# Designing a minibinder for a HotDog ACOT-type domain

An exposed β-strand beside a helix poses a double chemical problem. A binder has to match the strand's backbone hydrogen bonds while fitting its side chains to a surface that mixes nonpolar and charged groups. The target here, a HotDog ACOT-type domain-containing protein, presents such a site to a 65-residue minibinder. All structures and outcomes below are computed by a model that assesses predicted interfaces, and none is measured.

Target sequence: MRFLSRRLVMPNDLNYANALFGGRALEWIDEEAAMYAICQLGTNSLVTKHIGEISFESPALQGDIVEFGLEIKAVGKSSITVSCLVRNKATKKTICLADDIVFVQVDPVTRLPMPHGKNIELLKTQTEEELQTLNMLKSDQG

Starting binder: SSETEITVTAEIENPDESIKLAVAVLELFEGEFVDPDSKLTVSIDQERLDDGDPDVVRIKIRRSN

Predicted structure:
């Protein structure tokens, strides 16, 4: 799981109890998961098919920094399933977990599903190659 | 313990509006059903119908103690 992004909780993000509004968190989760899926698949023609049950475990308060951890759970022919863990950056306390977010690639005109040409093994291999390259660069600097 | 659940089913013309609909329902629901000592859960399921039909979105919001 990789924590790739962060947001500051601002006054306009709060509910009546002065905690991060659940709907605002849902918007952020969808945006962050969609961007991750777009980057992984190399396409921006995705629609959200399903967001599984998201449990709001602890509040985030004004001034907190929340971070979004993302992981690929499954790759179908036209679909990708990701999980998103939202946590407090400072305390590492879980704010909420969305562990079943499904996107489908579609033809932008017909809206019918289209194969994306990826699979979970290919995506894992690409990640390992990127890490190996980074380690080589760090050794050259040392 | 107690559990309260609201299910909203809607036909939408623009499939990109499913998240906005869920946020609107949460805004109304959170003020009346959210308890600091309870857990709030939400799920969204969007069924894409055949060409020419509107999408069907189901939003389930649950509170449990």
């Amino acid at each position: 799981m990789r924590f790739l992004s962060r947001r500051l909780v601002m006054p306009n993000d709060l509910n009546y109890a002065n905690a991060l509004f659940g709907g605002r968190a849902l918007e952020w989760i969808d945006e962050e998961a969609a961007m991750y899926a777009i980057c992984q698949l190399g396409t921006n023609s995705l629609v959200t098919k399903h967001i599984g049950e998201i449990s709001f475990e602890s509040p985030a308060l004004q001034g907190d920094i929340v971070e979004f951890g993302l992981e690929i759970k499954a790759v179908g022919k036209s679909s990708i399933t990701v999980s998103c863990l939202v946590r407090n950056k400072a305390t590492k306390k879980t704010i909420c977990l969305a562990d079943d977010i499904v996107f489908v690639q579609v033809d932008p005109v017909t809206r019918l599903p289209m194969p994306h040409g990826k699979n979970i093994e290919l995506l894992k291999t690409q990640t390992e190659e990127e890490l190996q390259t980074l380690n080589m660069l760090k050794s050259d600097q040392g | 313990s107690s559990e309260t659940e609201i299910t909203v089913t809607a036909e939408i013309e623009n499939p990109d509006e499913s998240i906005k609909l869920a946020v609107a329902v949460l805004e109304l629901f959170e003020g009346e059903f959210v308890d600091p000592d309870s857990k709030l859960t939400v799920s969204i399921d969007q069924e894409r119908l055949d060409d020419g039909d509107p999408d069907v979105v189901r939003i389930k919001i649950r509170r449990s103690n």

At the start, the binder's second strand pairs with the target from Lys49 to Phe56, while its first helix lies across target Phe21, Gly23, Glu27 and Asp30. Every change is to the binder, and each design is compared with the parent sequence, the best one so far.

## V42M + R48D

By the model, this design is about as likely to bind as the parent sequence, which stays. On the binder's pairing strand, Met42 keeps the backbone bond to target Ile54 but packs against target Leu26 instead of Ile54 and Phe56. Loop residue Asp48 removes a like-charge approach to target Arg111, yet finds no lasting contact.

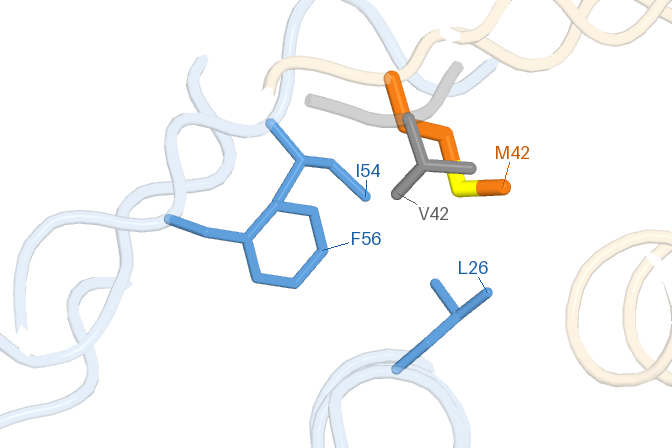
V42M with target Leu26, Ile54 and Phe56; in the close-ups, old side chains are gray, new ones orange and target residues blue. Only one of the repeated predictions is pictured each time, with dashes for its possible hydrogen bonds; the description keeps to bonds found in a majority of the models.

## I19V + V34A + V42L

The predicted chance of binding hardly moves, and nothing is carried forward. Leu42 behaves like methionine, reaching target Leu26 with the backbone pairing intact, so this position seems to accept several nonpolar shapes. In the binder helix, Val19 trades target Glu27 for Leu26 and keeps Asp30. Loop residue Ala34 only grazes the target.

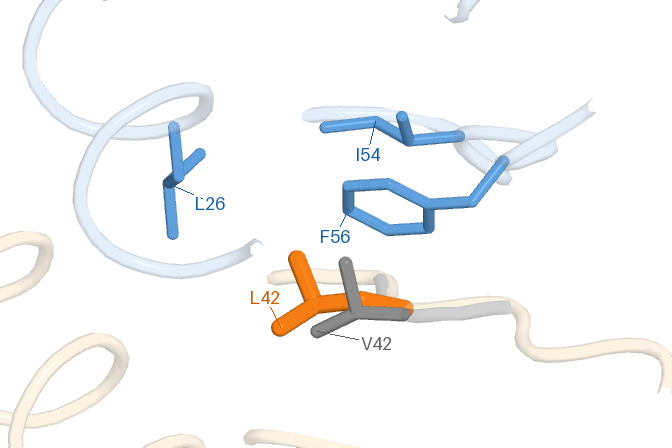
V42L with target Leu26, Ile54 and Phe56.

## E27F + L40S + V42R

The model finds this design far less likely to bind and cannot place it reliably, so it is dropped. In the parent sequence, binder Glu27 rests on target Phe21, while Leu40 and Val42 cover target Phe56. Shrinking one nonpolar side chain and charging its neighbor plausibly spoils that patch, although E27F may contribute too.

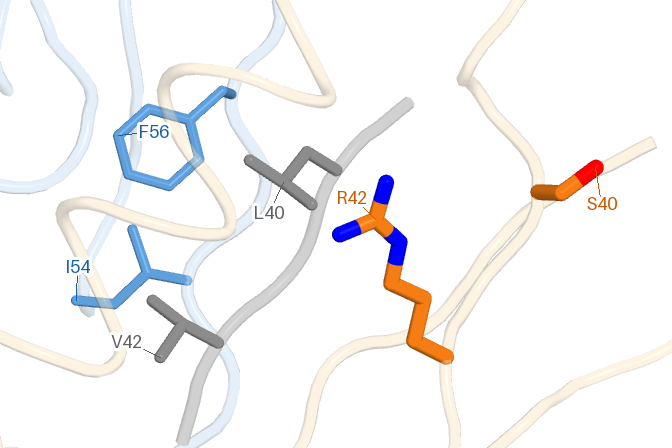
V42R and L40S laid onto the parent's pose, with target Ile54 and Phe56.

## P15R + E30I

Binding becomes less likely, by the model, and the pair is set aside without a dependable pose. Binder Pro15 sits near target Arg111, where another arginine could be repelled. Further along the helix, Glu30 meets target Asn15 and Tyr16, whose polar groups isoleucine cannot hydrogen-bond with. Either change could be responsible.

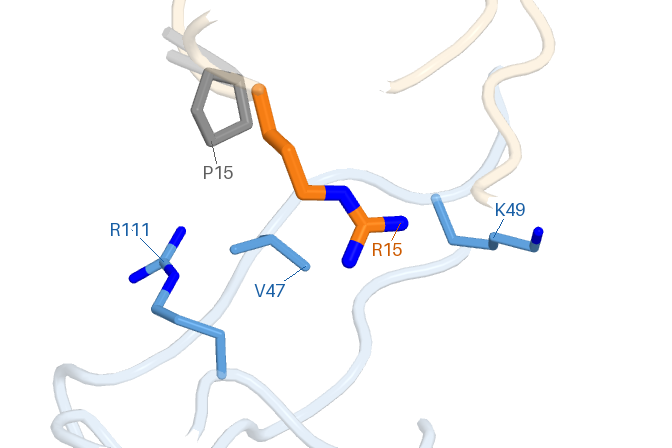
P15R with target Val47, Lys49 and Arg111.

## L26M + K39L

The model sees little difference in the likelihood of binding, so the parent sequence stands. The binder's flexible Met26 extends its helix contact from target Phe21 and Gly23 to Gly22, Leu26 and Phe56. On the strand, Leu39 gives up a salt bridge to target Glu57 and leans on Ser55. The gain and loss may cancel.

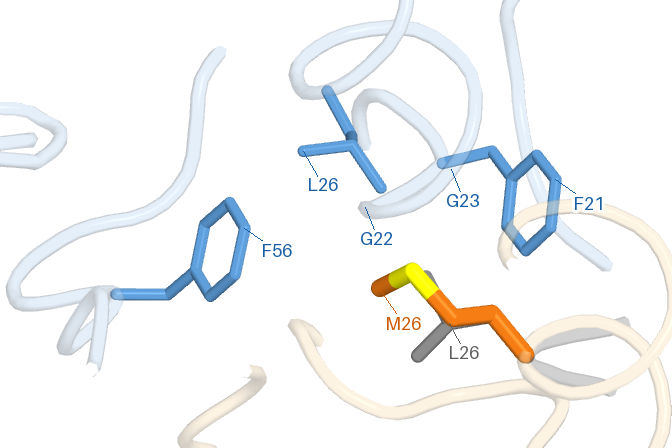
L26M with target Phe21, Gly22, Gly23, Leu26 and Phe56.

## K39R + R48H

This design is no more or less likely to bind, by the model, and is not kept. Binder Arg39 hydrogen-bonds to target Ser55 in place of the Glu57 salt bridge. His48 exchanges packing on target Val47 and Arg111 for a hydrogen bond to the Arg111 backbone. Relieving the like-charge approach again brings no net gain.

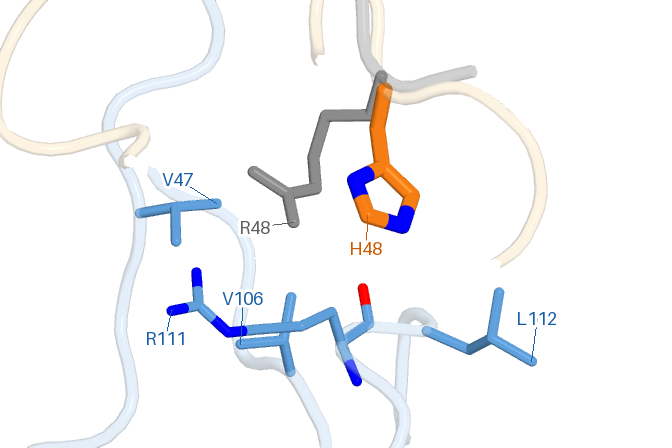
R48H with target Val47, Val106, Arg111 and Leu112.

## I44M + Q46N

By the model, this design is more likely to bind, and it becomes the parent sequence. Both changes lie on the binder's pairing strand. Met44 keeps the backbone bonds and the packing on target Ile51, but contacts Thr48 instead of Leu26. The shorter Asn46 adds a backbone hydrogen bond with target Lys49.

The binder helix also adjusts: Asp16 forms a salt bridge with target Arg111, and Ile19 reaches target Thr48 and Ile51, while some packing on Phe21 is lost. This end of the interface may be better seated, though neither change can take the credit alone.

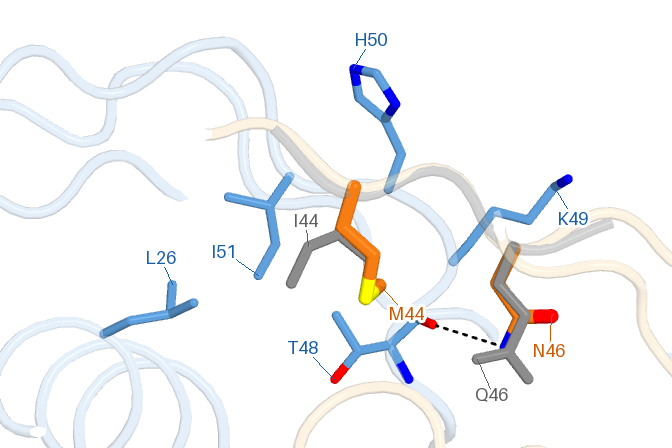
I44M and Q46N with target Leu26, Thr48, Lys49, His50 and Ile51.

## R48Q + R62E

The model rates this pair less likely to bind, so it is discarded. Gln48 loses only glancing contacts around target Arg111. On the binder's third strand, Glu62 turns a salt bridge with target Glu53 into a meeting of like charges. That reversal is the likelier cause, since other replacements at position 48 appear tolerated.

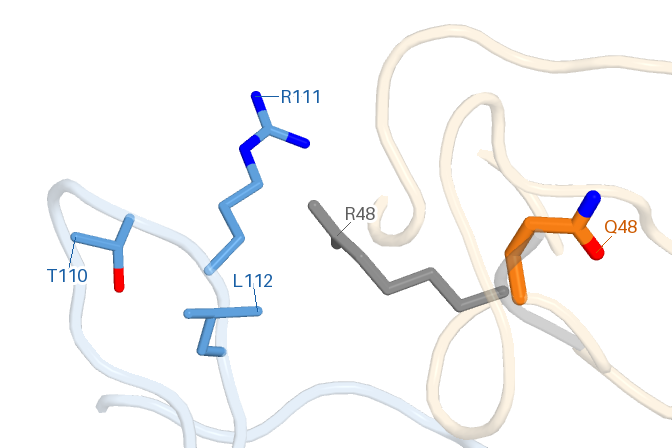
R48Q with target Thr110, Arg111 and Leu112.

## I19V + A22R + E30L

Predicted binding is much less likely, no trustworthy pose emerges, and the parent sequence remains. All the changes lie in the binder helix. Leucine cannot reproduce Glu30's hydrogen bonds to target Asn15 and the Gly22 backbone, and Arg22 puts a long, charged chain where alanine just brushes target Leu26. I19V appears in an earlier neutral design, so suspicion falls mainly on the other two.

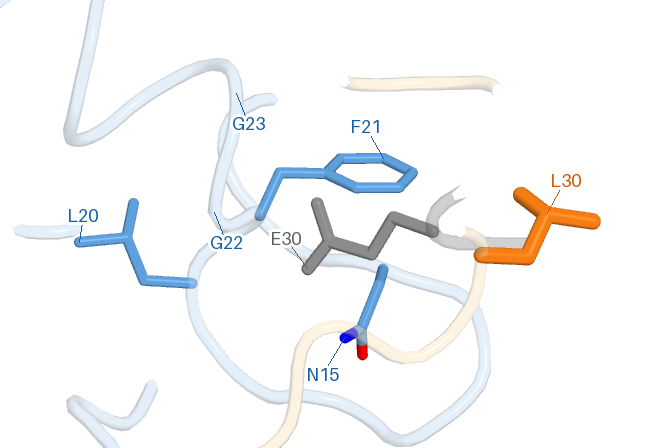
E30L with target Asn15, Leu20, Phe21, Gly22 and Gly23.

## S18Q + E47N

The modelled likelihood of binding stays about level, and neither change is retained. From the binder helix, the longer Gln18 packs on target Thr48 and hydrogen-bonds to its backbone. Neighboring Ile19 loses target Thr48 and Ile51, however, which may offset this. Binder Asn47, like the glutamate before it, scarcely reaches target Lys49.

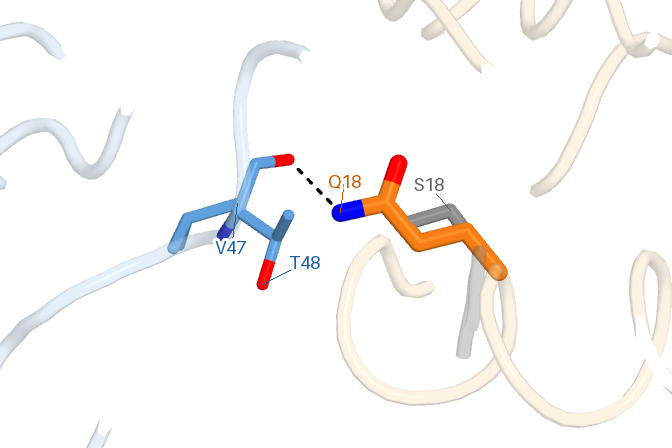
S18Q with target Val47 and Thr48.

## S43V + M44W

This design is far less likely to bind, by the model, and is dropped with its placement uncertain. Binder Ser43 lies against target Glu53, while Met44 fits against Thr48 and Ile51. A rigid indole may be too large for that space and disturb the strand pairing, though the branched Val43 cannot be ruled out.

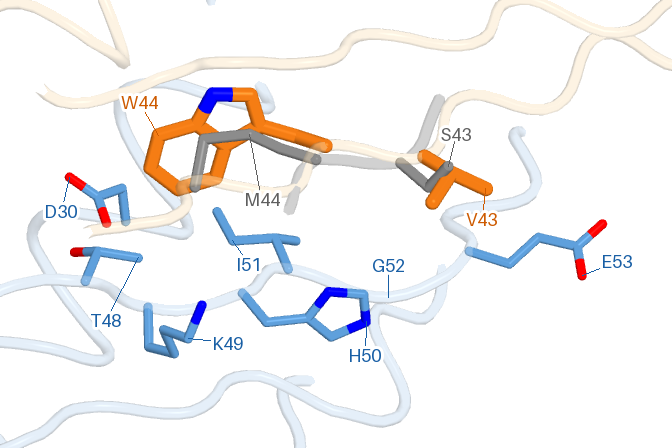
M44W and S43V with target Asp30, Thr48, Lys49, His50, Ile51, Gly52 and Glu53.

## D16E + D45E

Lengthening these acids leaves the design about equally likely to bind in the model, so the parent sequence stays. On the binder strand, Glu45 keeps the hydrogen bond to target His50 and adds a salt bridge to Lys49. In the helix, Glu16 loses the bridge to target Arg111, so one ion pair effectively replaces another.

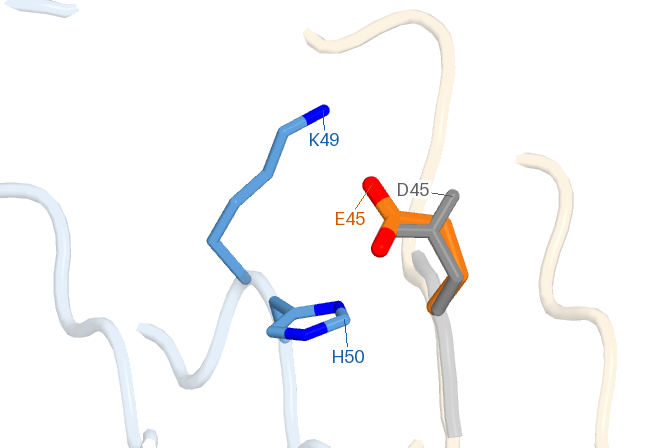
D45E with target Lys49 and His50.

## I19V + T41A

The model judges this design more likely to bind, and both changes enter the parent sequence. Binder Val19 keeps target Asp30 and Thr48 but lets go of Ile51. On the strand, Ala41 still packs on target Glu53 and Ser55, without threonine's hydrogen bond. Elsewhere, binder Phe33 gains a backbone hydrogen bond with target Tyr16 and binder Asp45 bridges to Lys49, while the Glu57 bridge is lost. These mixed shifts do not clearly explain the gain.

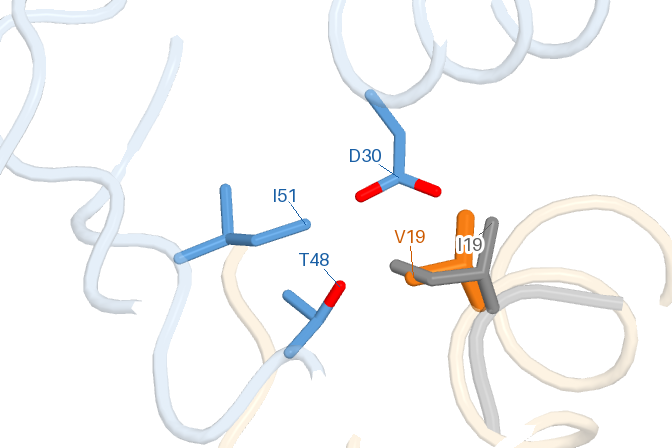
I19V with target Asp30, Thr48 and Ile51.

## E27N + G31I + V34A

Binding is more likely, by the model, and all three changes are carried forward. In the binder helix, Asn27 stays on target Phe21 and adds a hydrogen bond to the Gly23 backbone. Ile31 supplies a nonpolar side chain against Phe21 where glycine has none. Loop residue Ala34 settles onto target Tyr16, and binder Lys39 regains Glu57. Closer coverage of the aromatic rings plausibly helps, although the separate contributions are unknown.

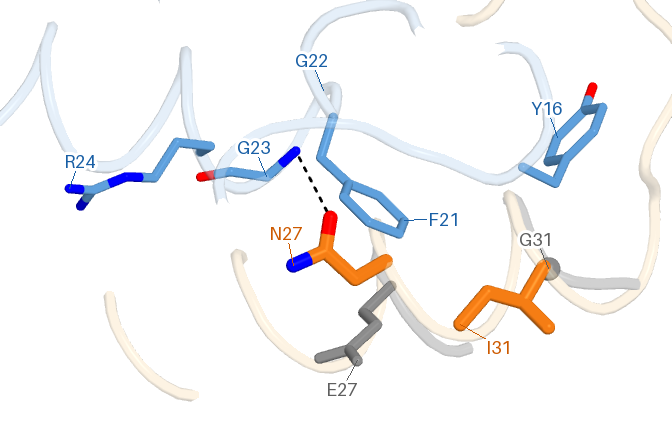
E27N and G31I with target Tyr16, Phe21, Gly22, Gly23 and Arg24.

## P36W + M44N

The predicted chance of binding falls sharply, no reliable pose is found, and the parent sequence stands. Asn44 puts a short polar amide where methionine packs on target Thr48 and Ile51. Trp36 replaces a proline near target Tyr16 and could reshape the binder loop. Either may hurt, but the result fits a preference for a medium-sized nonpolar residue at position 44.

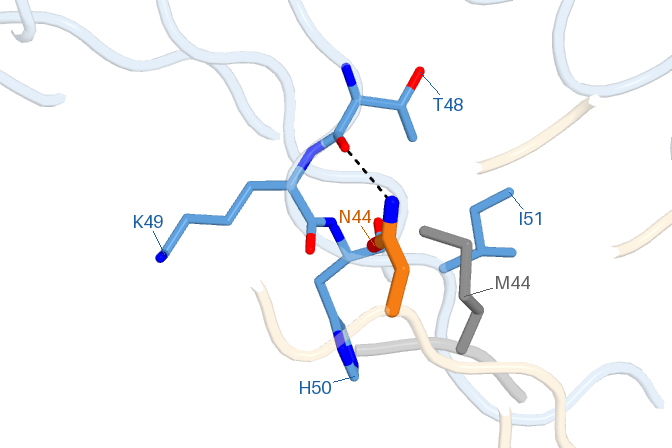
M44N with target Thr48, Lys49, His50 and Ile51.

## K39R + S43A

By the model, the likelihood of binding is essentially unchanged, and this pair is not adopted. On the binder strand, Arg39 preserves the salt bridge to target Glu57, and Ala43 lies against target Glu53 as serine does. The serine hydroxyl therefore seems dispensable.

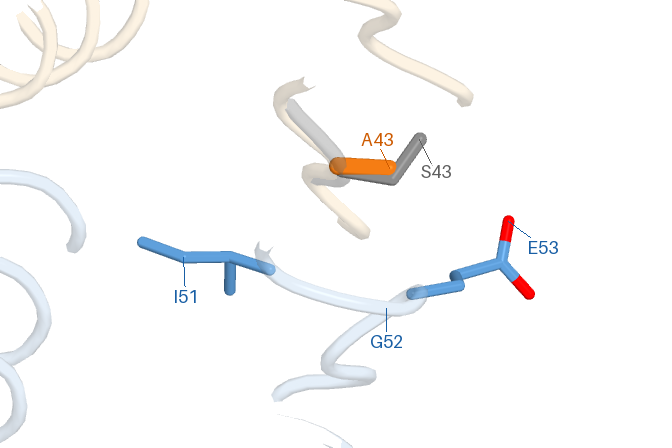
S43A with target Ile51, Gly52 and Glu53.

## A41L + D45H

This design is roughly as likely to bind as the parent sequence, by the model, and does not replace it. Binder Leu41 contacts the same target residues as alanine, Glu53 and Ser55, suggesting room for bulk but little reward. His45 retains the hydrogen bond to target His50 while losing the Lys49 salt bridge.

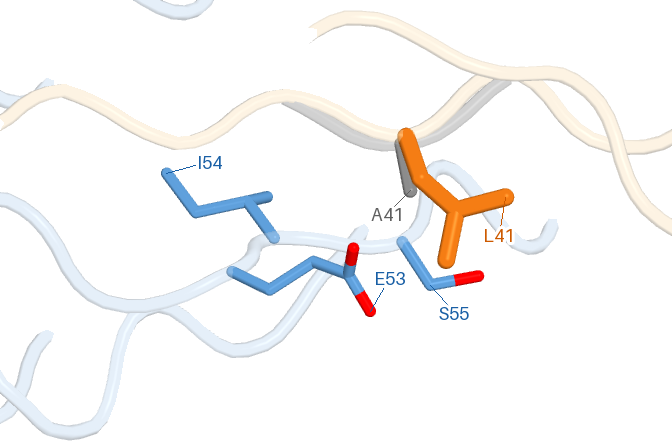
A41L with target Glu53, Ile54 and Ser55.

## V23A + D55F

The model finds this design more likely to bind, making it the new parent sequence. In the binder helix, the smaller Ala23 keeps target Gly23 and Glu27, while Val19 takes over the contact with target Leu26. On the third strand, Phe55 replaces an aspartate that by now has no steady partner and packs on target Arg111, whose flat cationic group suits an aromatic ring.

Binder Arg48 also hydrogen-bonds to the target Thr110 backbone, and binder Asp51 meets target Leu112. Engaging this target loop may outweigh the polar contacts lost at Lys49 and His50, but neither change is tested alone.

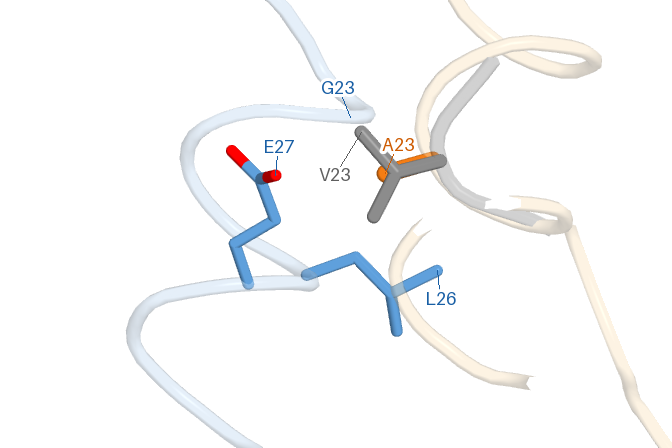
V23A with target Gly23, Leu26 and Glu27.

## The best design

The last parent sequence is the best overall, with a confidently predicted interface, and by the model it is far more likely to bind than the start. It carries I19V + V23A + E27N + G31I + V34A + T41A + I44M + Q46N + D55F.

Final binder: SSETEITVTAEIENPDESVKLAAAVLNLFEIEFADPDSKLAVSMDNERLDDGDPFVVRIKIRRSN

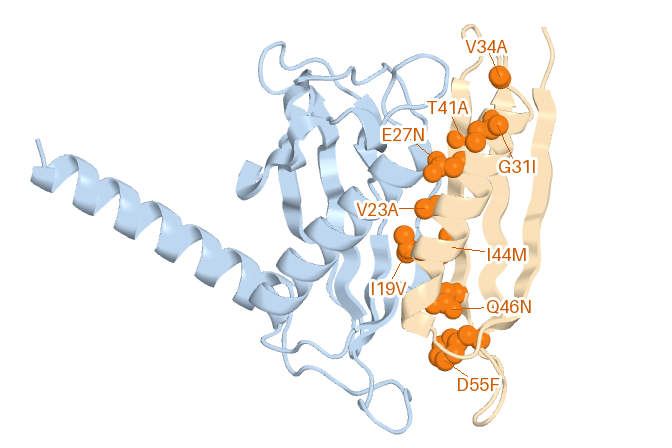
The whole final complex, with the target pale blue, the binder pale orange and side chains that differ from the start as orange spheres.

## What this target wants

The predictions favor a paired strand, with binder positions 40, 42, 44 and 46 making backbone bonds to target Phe56, Ile54, Ile51 and Lys49. Positions 40, 42 and 44 appear to need medium-sized nonpolar side chains, and the best design combines Met44 with Asn46. Positions 39, 41, 43 and 45 are more permissive.

Along the binder helix, the favored pattern is compact Val19 and Ala23, nonpolar Leu26, and Asn27 and Ile31 against target Phe21, followed by Ala34 on Tyr16. Glu30 supplies hydrogen bonds to target Asn15 and the Gly22 backbone. At the edges, the model's best arrangement puts binder Arg62 opposite target Glu53, and binder Asp16 and Phe55 against target Arg111.

The predictions argue against polar or charged residues at 40 and 42, very bulky or short polar ones at 44, nonpolar ones at 30, an acid at 62, and possibly arginine at 15 or 22. Each warning is an inference from changes made in combination.